# Side-chain changes in a minibinder against a tautomerase family protein

The target was a tautomerase family protein from Pseudomonadota.

Target sequence: MPLARISVPEHLSQEQVRALADAVHEGLVETCKVPADDRFQLISRFQPSAMILNPTFPDVMRTPDASIVEITFLGGRSDDQKRKLYGYVVEKAVAAGFVPDDIMITLTENSPIDWSLGCGRAYDGHSAQ

Starting binder sequence: MDDEGLTPEERRRRRVLRRVRRARRAIRRIARMAIRAKRNGDPGLAKTVRALRRYIREFRRFLRENARLLRQ

Predicted structure:
């Protein structure tokens, strides 16, 4: 059950923001074995003064369009799956007009017990095929 | 001097050179994406080309700002 938080500058068009959100979900499906209908996303738009990002760390050239993608999902993905996720998302974002250095992705892995998806019940680790 | 015997300037020069190498590789990758998008009639072609041109502009700016370190 991935939960994605997508933080963008407020000046990005709705079309471009949606394209990034779609790229994130498609990337999880294509590279990380996420079921196609398992989509949980929060999109936040920030005024310029509310997003403070180092412009160059670590060997990048960020523009004012720089955006952050935070993903929490169940552990068990390999390093290779994660690398493919990053590559997939950036390629789709570039096709939507993003500069590649403007897409920052961070992952947090946890266990089924760390999720309650409703009714005060812990997730039991069984998922639909 | 850091623990590897590099001055602060030498460390900065090494970082600048890494960014140049990474930026050149990224430009080639995006250019190949644009070529494939043109061949396939991909509707994202125009945006991909715009992203490439913007990236090259930022790279040229980076080179100008670091010209002194790159002359060594």

All structures and binding outcomes described here were predicted computationally, and none was measured.

## 1. F59Y

Binder Phe59, in helix 2, had no assignable contacts because the starting design, the first template, could not be placed reliably on the target. The F59Y variant was predicted to bring neither gain nor loss. Tyr59 rested against target Met61, but the added hydroxyl offered no evident advantage and was not retained.

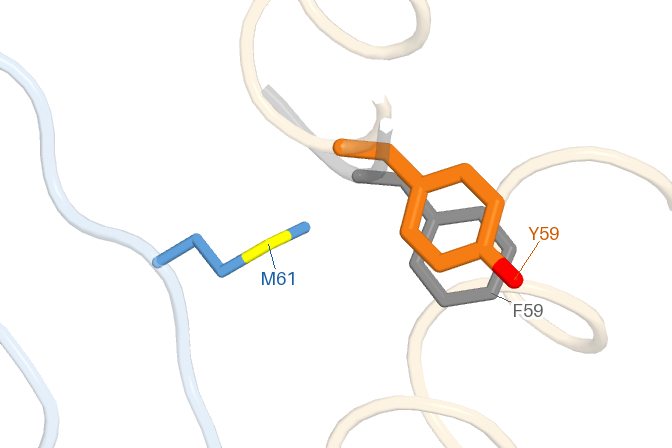
F59Y beside target Met61, with the old side chain gray, the new one orange and target residues blue. Each close-up shows one of several predicted models, with close polar atoms joined by dashes; the text goes by what most predictions agree on, which may be fewer bonds.

## 2. R19Y/T48L

This candidate replaced binder Arg19 in helix 1 and Thr48 in helix 2, neither with known partners. With R19Y/T48L, predicted binding appeared diminished. The binder's placement remained uncertain, leaving no structural explanation.

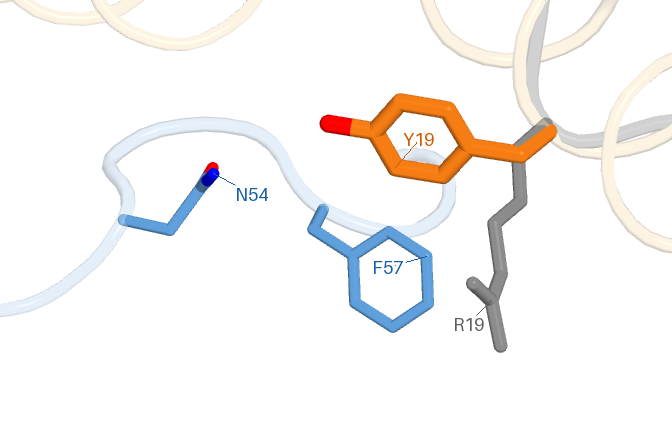
R19Y near target Asn54 and Phe57, with the old binder superimposed on the new pose.

## 3. R22P/R54K

Binder Arg22 in helix 1 and Arg54 in helix 2 likewise lacked defined contacts. R22P/R54K was predicted to impair binding. No reliable pose emerged; proline may have disturbed helix 1, although its effect was not isolated.

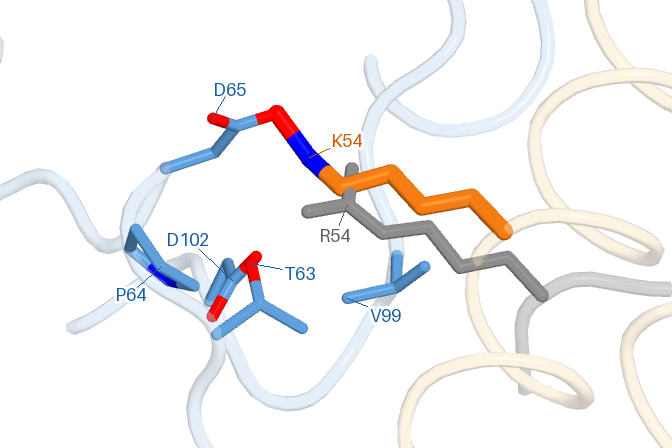
R54K with target Thr63, Pro64, Asp65, Val99 and Asp102.

## 4. R19E

This change reversed the charge of binder Arg19, whose partners were unresolved. The R19E variant was predicted to bind worse and was dropped. Its orientation was also uncertain, so charge repulsion remained only a possibility.

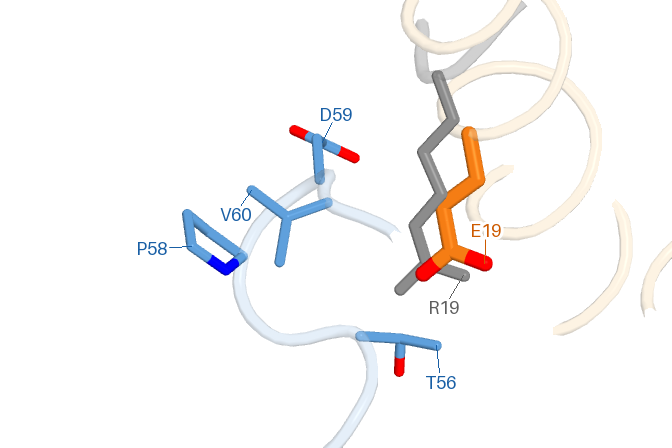
R19E with target Thr56, Pro58, Asp59 and Val60.

## 5. I30L

Binder Ile30, in helix 1 and without established contacts, became its isomer leucine. In the presence of I30L, modelled binding appeared weaker. Side-chain shape may have mattered, but no dependable contacts showed how.

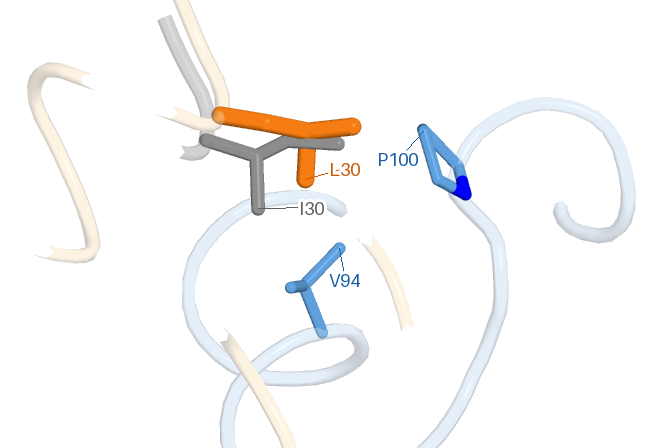
I30L beside target Val94 and Pro100.

## 6. A23M/K47N

Binder Ala23 in helix 1 was enlarged and Lys47 in helix 2 lost its charge; neither had assignable partners. A23M/K47N was expected to impair binding. The complex stayed poorly defined, and neither change could be singled out.

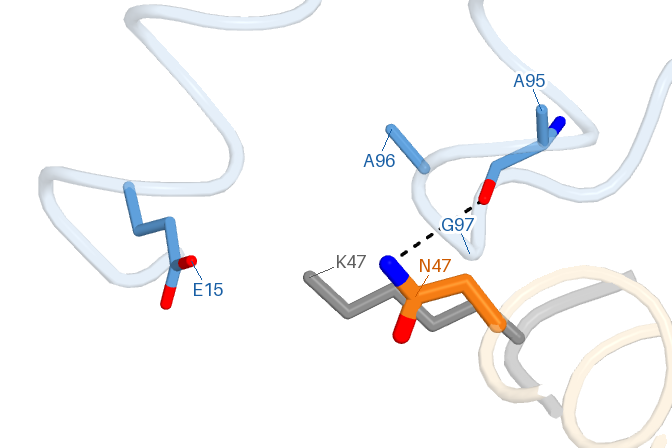
K47N with target Glu15, Ala95, Ala96 and Gly97.

## 7. Y55F

Binder Tyr55, in helix 2 with its contacts undetermined, lost its hydroxyl. The Y55F variant was computed to bind worse, so the starting design remained the template. A useful hydroxyl was one inference, though no trustworthy pose supported it.

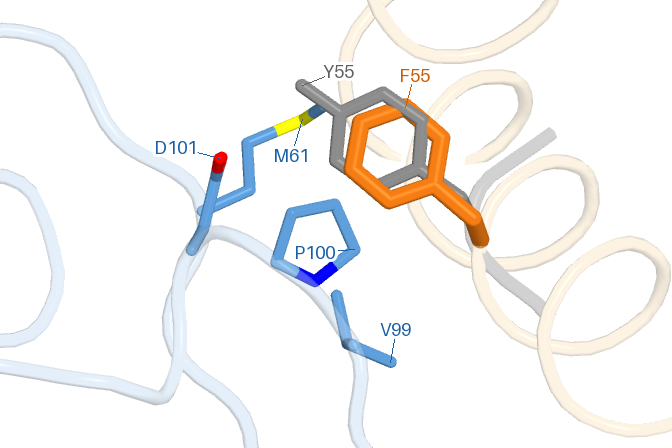
Y55F among target Met61, Val99, Pro100 and Asp101.

## 8. R19L/R29W

Binder Arg19 and Arg29, both in helix 1 without defined partners, became hydrophobic. With R19L/R29W, predicted binding appeared greatly enhanced, and this candidate became the template.

The binder now adopted a defined pose. Leu19 lay against target Thr56, Asp59, Val60 and Met61, while Trp29 covered target Val90, Glu91, Val94 and Pro100. Burying nonpolar surface at separate sites plausibly anchored the helix, though the credit could not be divided.

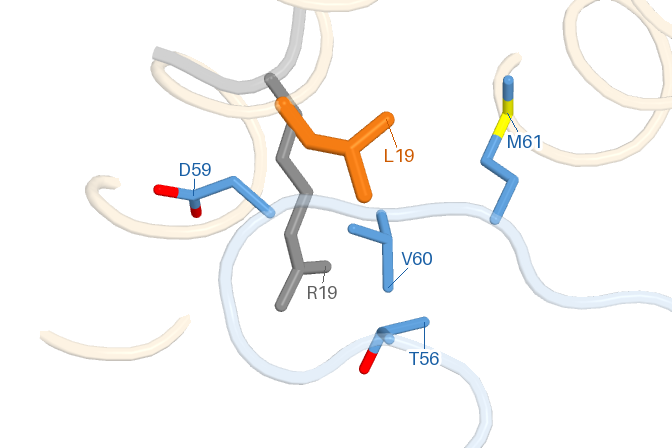
R19L with target Thr56, Asp59, Val60 and Met61.

## 9. K47Q/Y55N

Binder Lys47 formed a salt bridge with target Glu15 and touched Ala96. Binder Tyr55 contacted target Met61, Val99 and Pro100 and hydrogen-bonded to Asp101. K47Q/Y55N was predicted to impair binding severely. The defined pose disappeared, perhaps because the amides could replace neither the charge nor the aromatic ring.

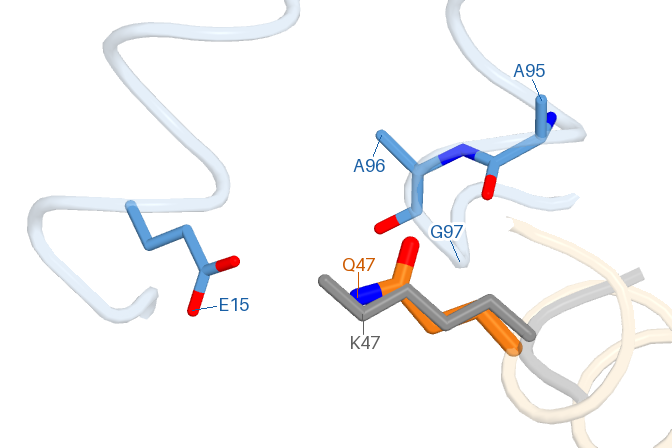
K47Q with target Glu15, Ala95, Ala96 and Gly97.

## 10. G44S/T48I

In binder helix 2, Gly44 grazed target Ala95, and Thr48 only just reached target Val94 and Ala95. The G44S/T48I variant was predicted to bind better and became the template.

Ser44 and Ile48 made firmer contact with those same partners, suggesting a closer fit to this nonpolar patch. Elsewhere, binder Arg22 gained a hydrogen bond to the target's Asp59 backbone and a salt bridge with its Asp101.

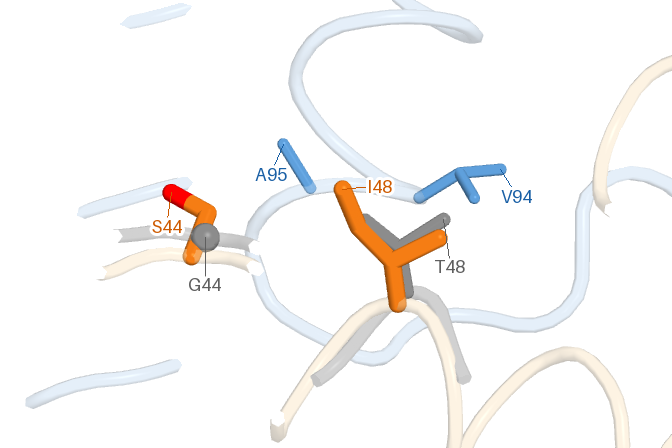
G44S/T48I beside target Val94 and Ala95.

## 11. F59V

Binder Phe59, which leaned on target Met61, became valine. In the presence of F59V, computed binding appeared diminished. Val59 still reached Met61, but binder Tyr55 lost contact with target Pro100, so the larger ring may have supported neighbouring packing.

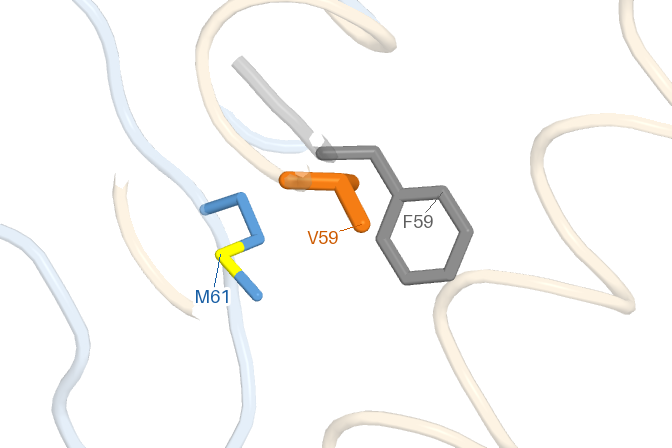
F59V beside target Met61.

## 12. W29I/R54N

Binder Trp29 covered the target patch around Val94, while Arg54 hydrogen-bonded to target Thr63, touched Val99 and paired with Asp65. W29I/R54N was expected to weaken binding greatly.

Ile29 made no persistent contact, and Asn54 merely brushed Thr63 and Asp65; both were probably too short to reproduce the old interactions. Binder Met33 and Arg36 also lost target Glu91, and binder Tyr55 lost target Pro100.

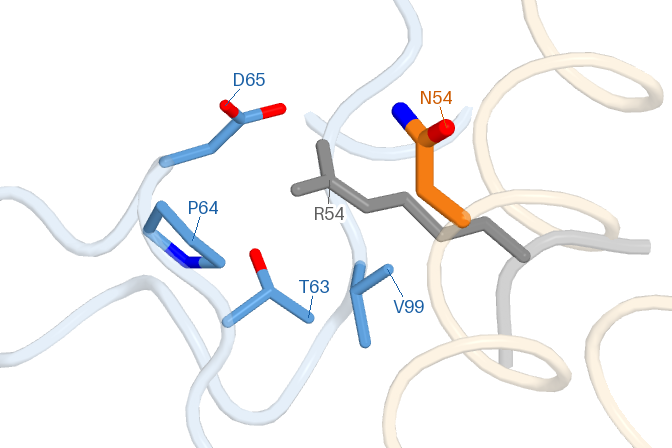
R54N with target Thr63, Pro64, Asp65 and Val99.

## 13. R18K/I48S

Binder Arg18, in helix 1, formed a salt bridge with target Asp59, and binder Ile48 rested on target Val94 and Ala95. The R18K/I48S variant was predicted to bind far worse and was discarded.

Lys18 preserved the bridge, whereas Ser48 scarcely reached Val94, which pointed tentatively to lost hydrophobic packing. Binder Arg22 also lost its bridge to target Asp101, and binder Arg54 and Tyr55 parted from target Val99 and Pro100, respectively.

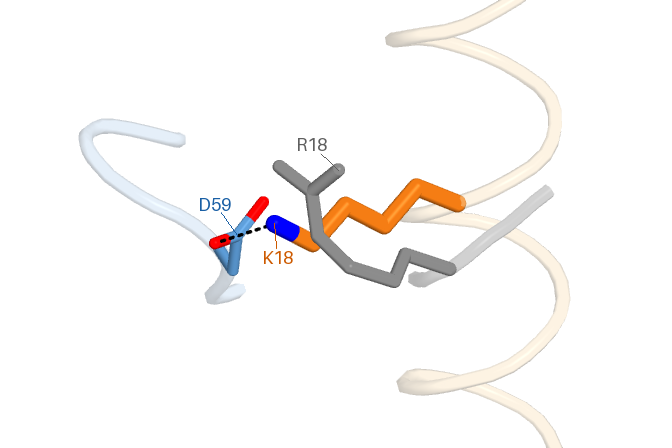
R18K beside target Asp59.

## 14. L19R/R54I

Binder Leu19 touched target Asp59, Val60 and Met61, while binder Arg54 engaged target Thr63, Asp65 and Val99. With L19R/R54I, predicted binding appeared essentially unaffected, and the template stood.

Arg19 met target Thr56 and formed a salt bridge with Asp59, while Ile54 retained only Val99. Binder Arg50 gained a hydrogen bond to the target's Gly97 backbone, and binder Arg22 lost its bridge to target Asp101. Gains and losses may have cancelled.

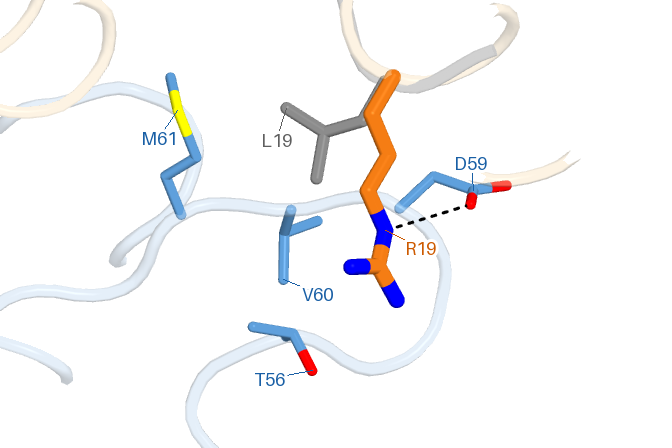
L19R with target Thr56, Asp59, Val60 and Met61.

## 15. L19I

Binder Leu19, lying against target Asp59, Val60 and Met61, was next changed alone. L19I was predicted to improve binding and was carried forward. Ile19 exchanged Val60 for target Thr56 and kept the other contacts, so branching nearer the backbone perhaps suited this loop better.

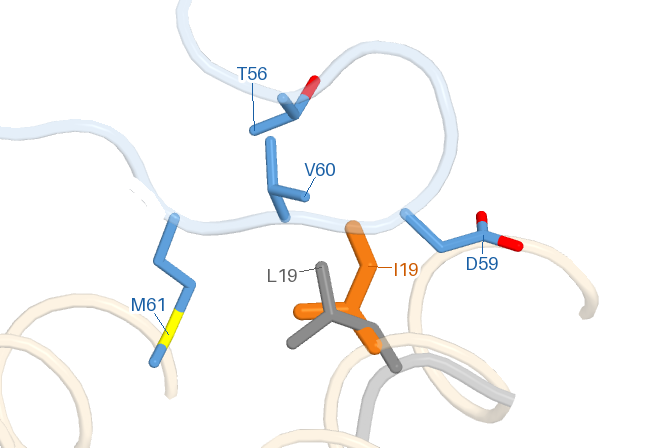
L19I with target Thr56, Asp59, Val60 and Met61.

## 16. S44I/K47I

Binder Ser44 sat against target Ala95, while Lys47 paired with target Glu15 and touched Ala96. The S44I/K47I variant was modelled as binding far worse and was dropped.

Ile47 kept Ala96 but could not form the salt bridge. Ile44 only skimmed Ala95, which binder Ile48 no longer contacted. Lost charge pairing and excess bulk at position 44 were both plausible causes.

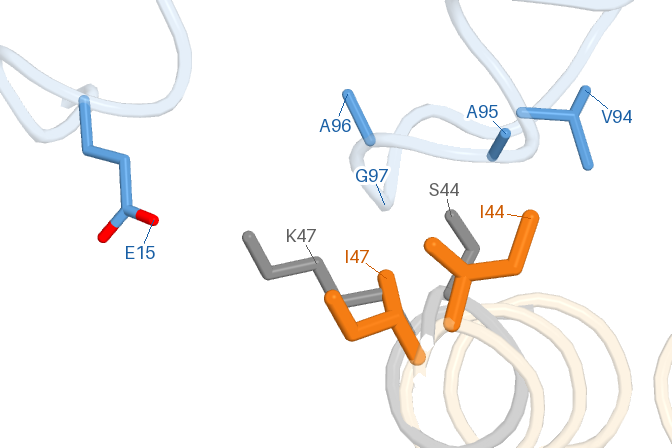
S44I/K47I with target Glu15 and Val94 through Gly97.

## 17. I19K/R22N

Binder Ile19 contacted target Thr56, Asp59 and Met61; binder Arg22 hydrogen-bonded to the target's Asp59 backbone, touched Val60 and paired with Asp101. In the presence of I19K/R22N, computed binding appeared sharply diminished.

Lys19 lost Met61, and Asn22 kept only the backbone hydrogen bond. Reduced packing and the missing salt bridge may both have contributed.

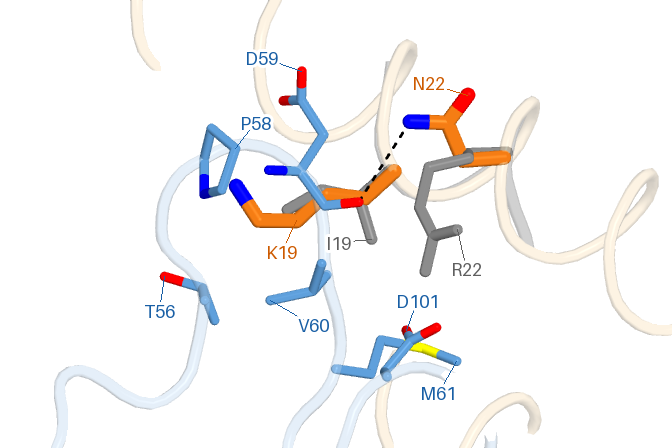
I19K/R22N with target Thr56, Pro58 through Met61, and Asp101.

## 18. R15K/R54K

Binder Arg15, in helix 1, hydrogen-bonded to target Thr56 and to the backbone at Thr56 and Pro58. Binder Arg54 engaged target Thr63, Asp65 and Val99. R15K/R54K was predicted to improve binding and was adopted.

Lys15 kept the backbone bonds, traded the other Thr56 bond for packing and added a salt bridge with target Asp59. Lys54 reproduced the arginine's contacts. The new bridge was a plausible source of the gain, although neither change was tested alone.

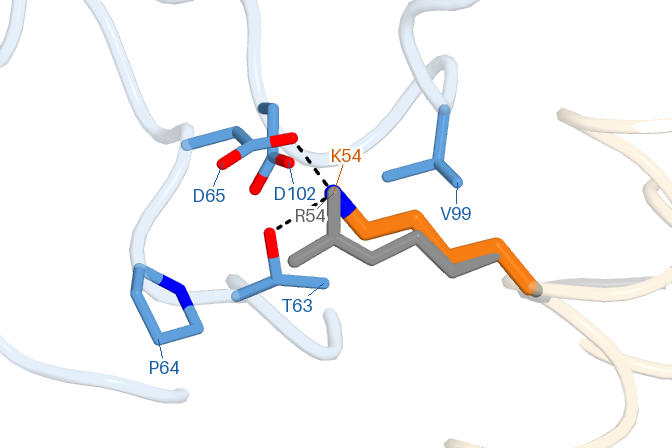
R54K with target Thr63, Pro64, Asp65, Val99 and Asp102.

## The resulting design and the target's preferences

The best design was candidate 18, carrying R15K/R19I/R29W/G44S/T48I/R54K. It had a confidently modelled interface and was predicted to bind far better than the starting design.

Final binder sequence: MDDEGLTPEERRRRKVLRIVRRARRAIRWIARMAIRAKRNGDPSLAKIVRALRKYIREFRRFLRENARLLRQ

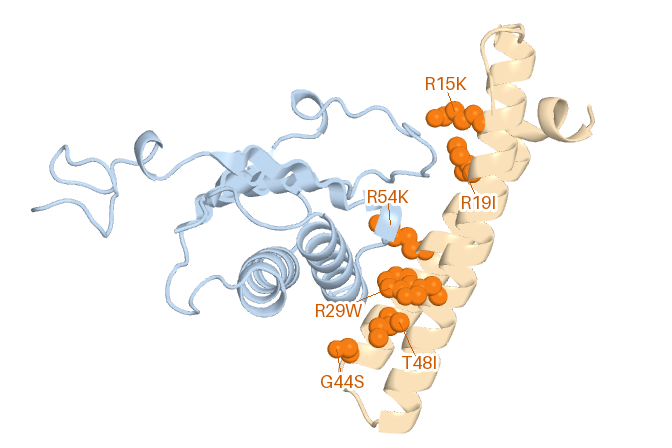
The final complex, with the target pale blue, the binder pale orange and side chains that differ from the start as orange spheres.

The predictions favored hydrophobic coverage of two target patches. Around target Met61 lay binder Ile19, Ala23, Phe59 and Phe62, with isoleucine preferred to leucine at 19 and an aromatic ring to valine at 59. Around target Val94 and Ala95 lay the broad ring of binder Trp29, the aliphatic Ile30, Met33 and Ile48, and the small Ser44. Binder Tyr55 spanned the intervening surface and hydrogen-bonded to target Asp101.

They also favored positive side chains facing the surrounding acidic residues: binder Lys15 and Arg18 at target Asp59, Arg36 at target Glu91, Lys47 at target Glu15 and Lys54 at target Asp65. Binder Arg22 held the backbone of the target's Asp59.

The single changes they disfavored were F59V and, in the poorly placed starting design, R19E, I30L and Y55F. On the less direct evidence of paired changes, they also argued against shrinking binder Trp29 or Tyr55, replacing Arg22, neutralizing Lys47, placing a bulky residue at 44 or reducing Ile48 to serine.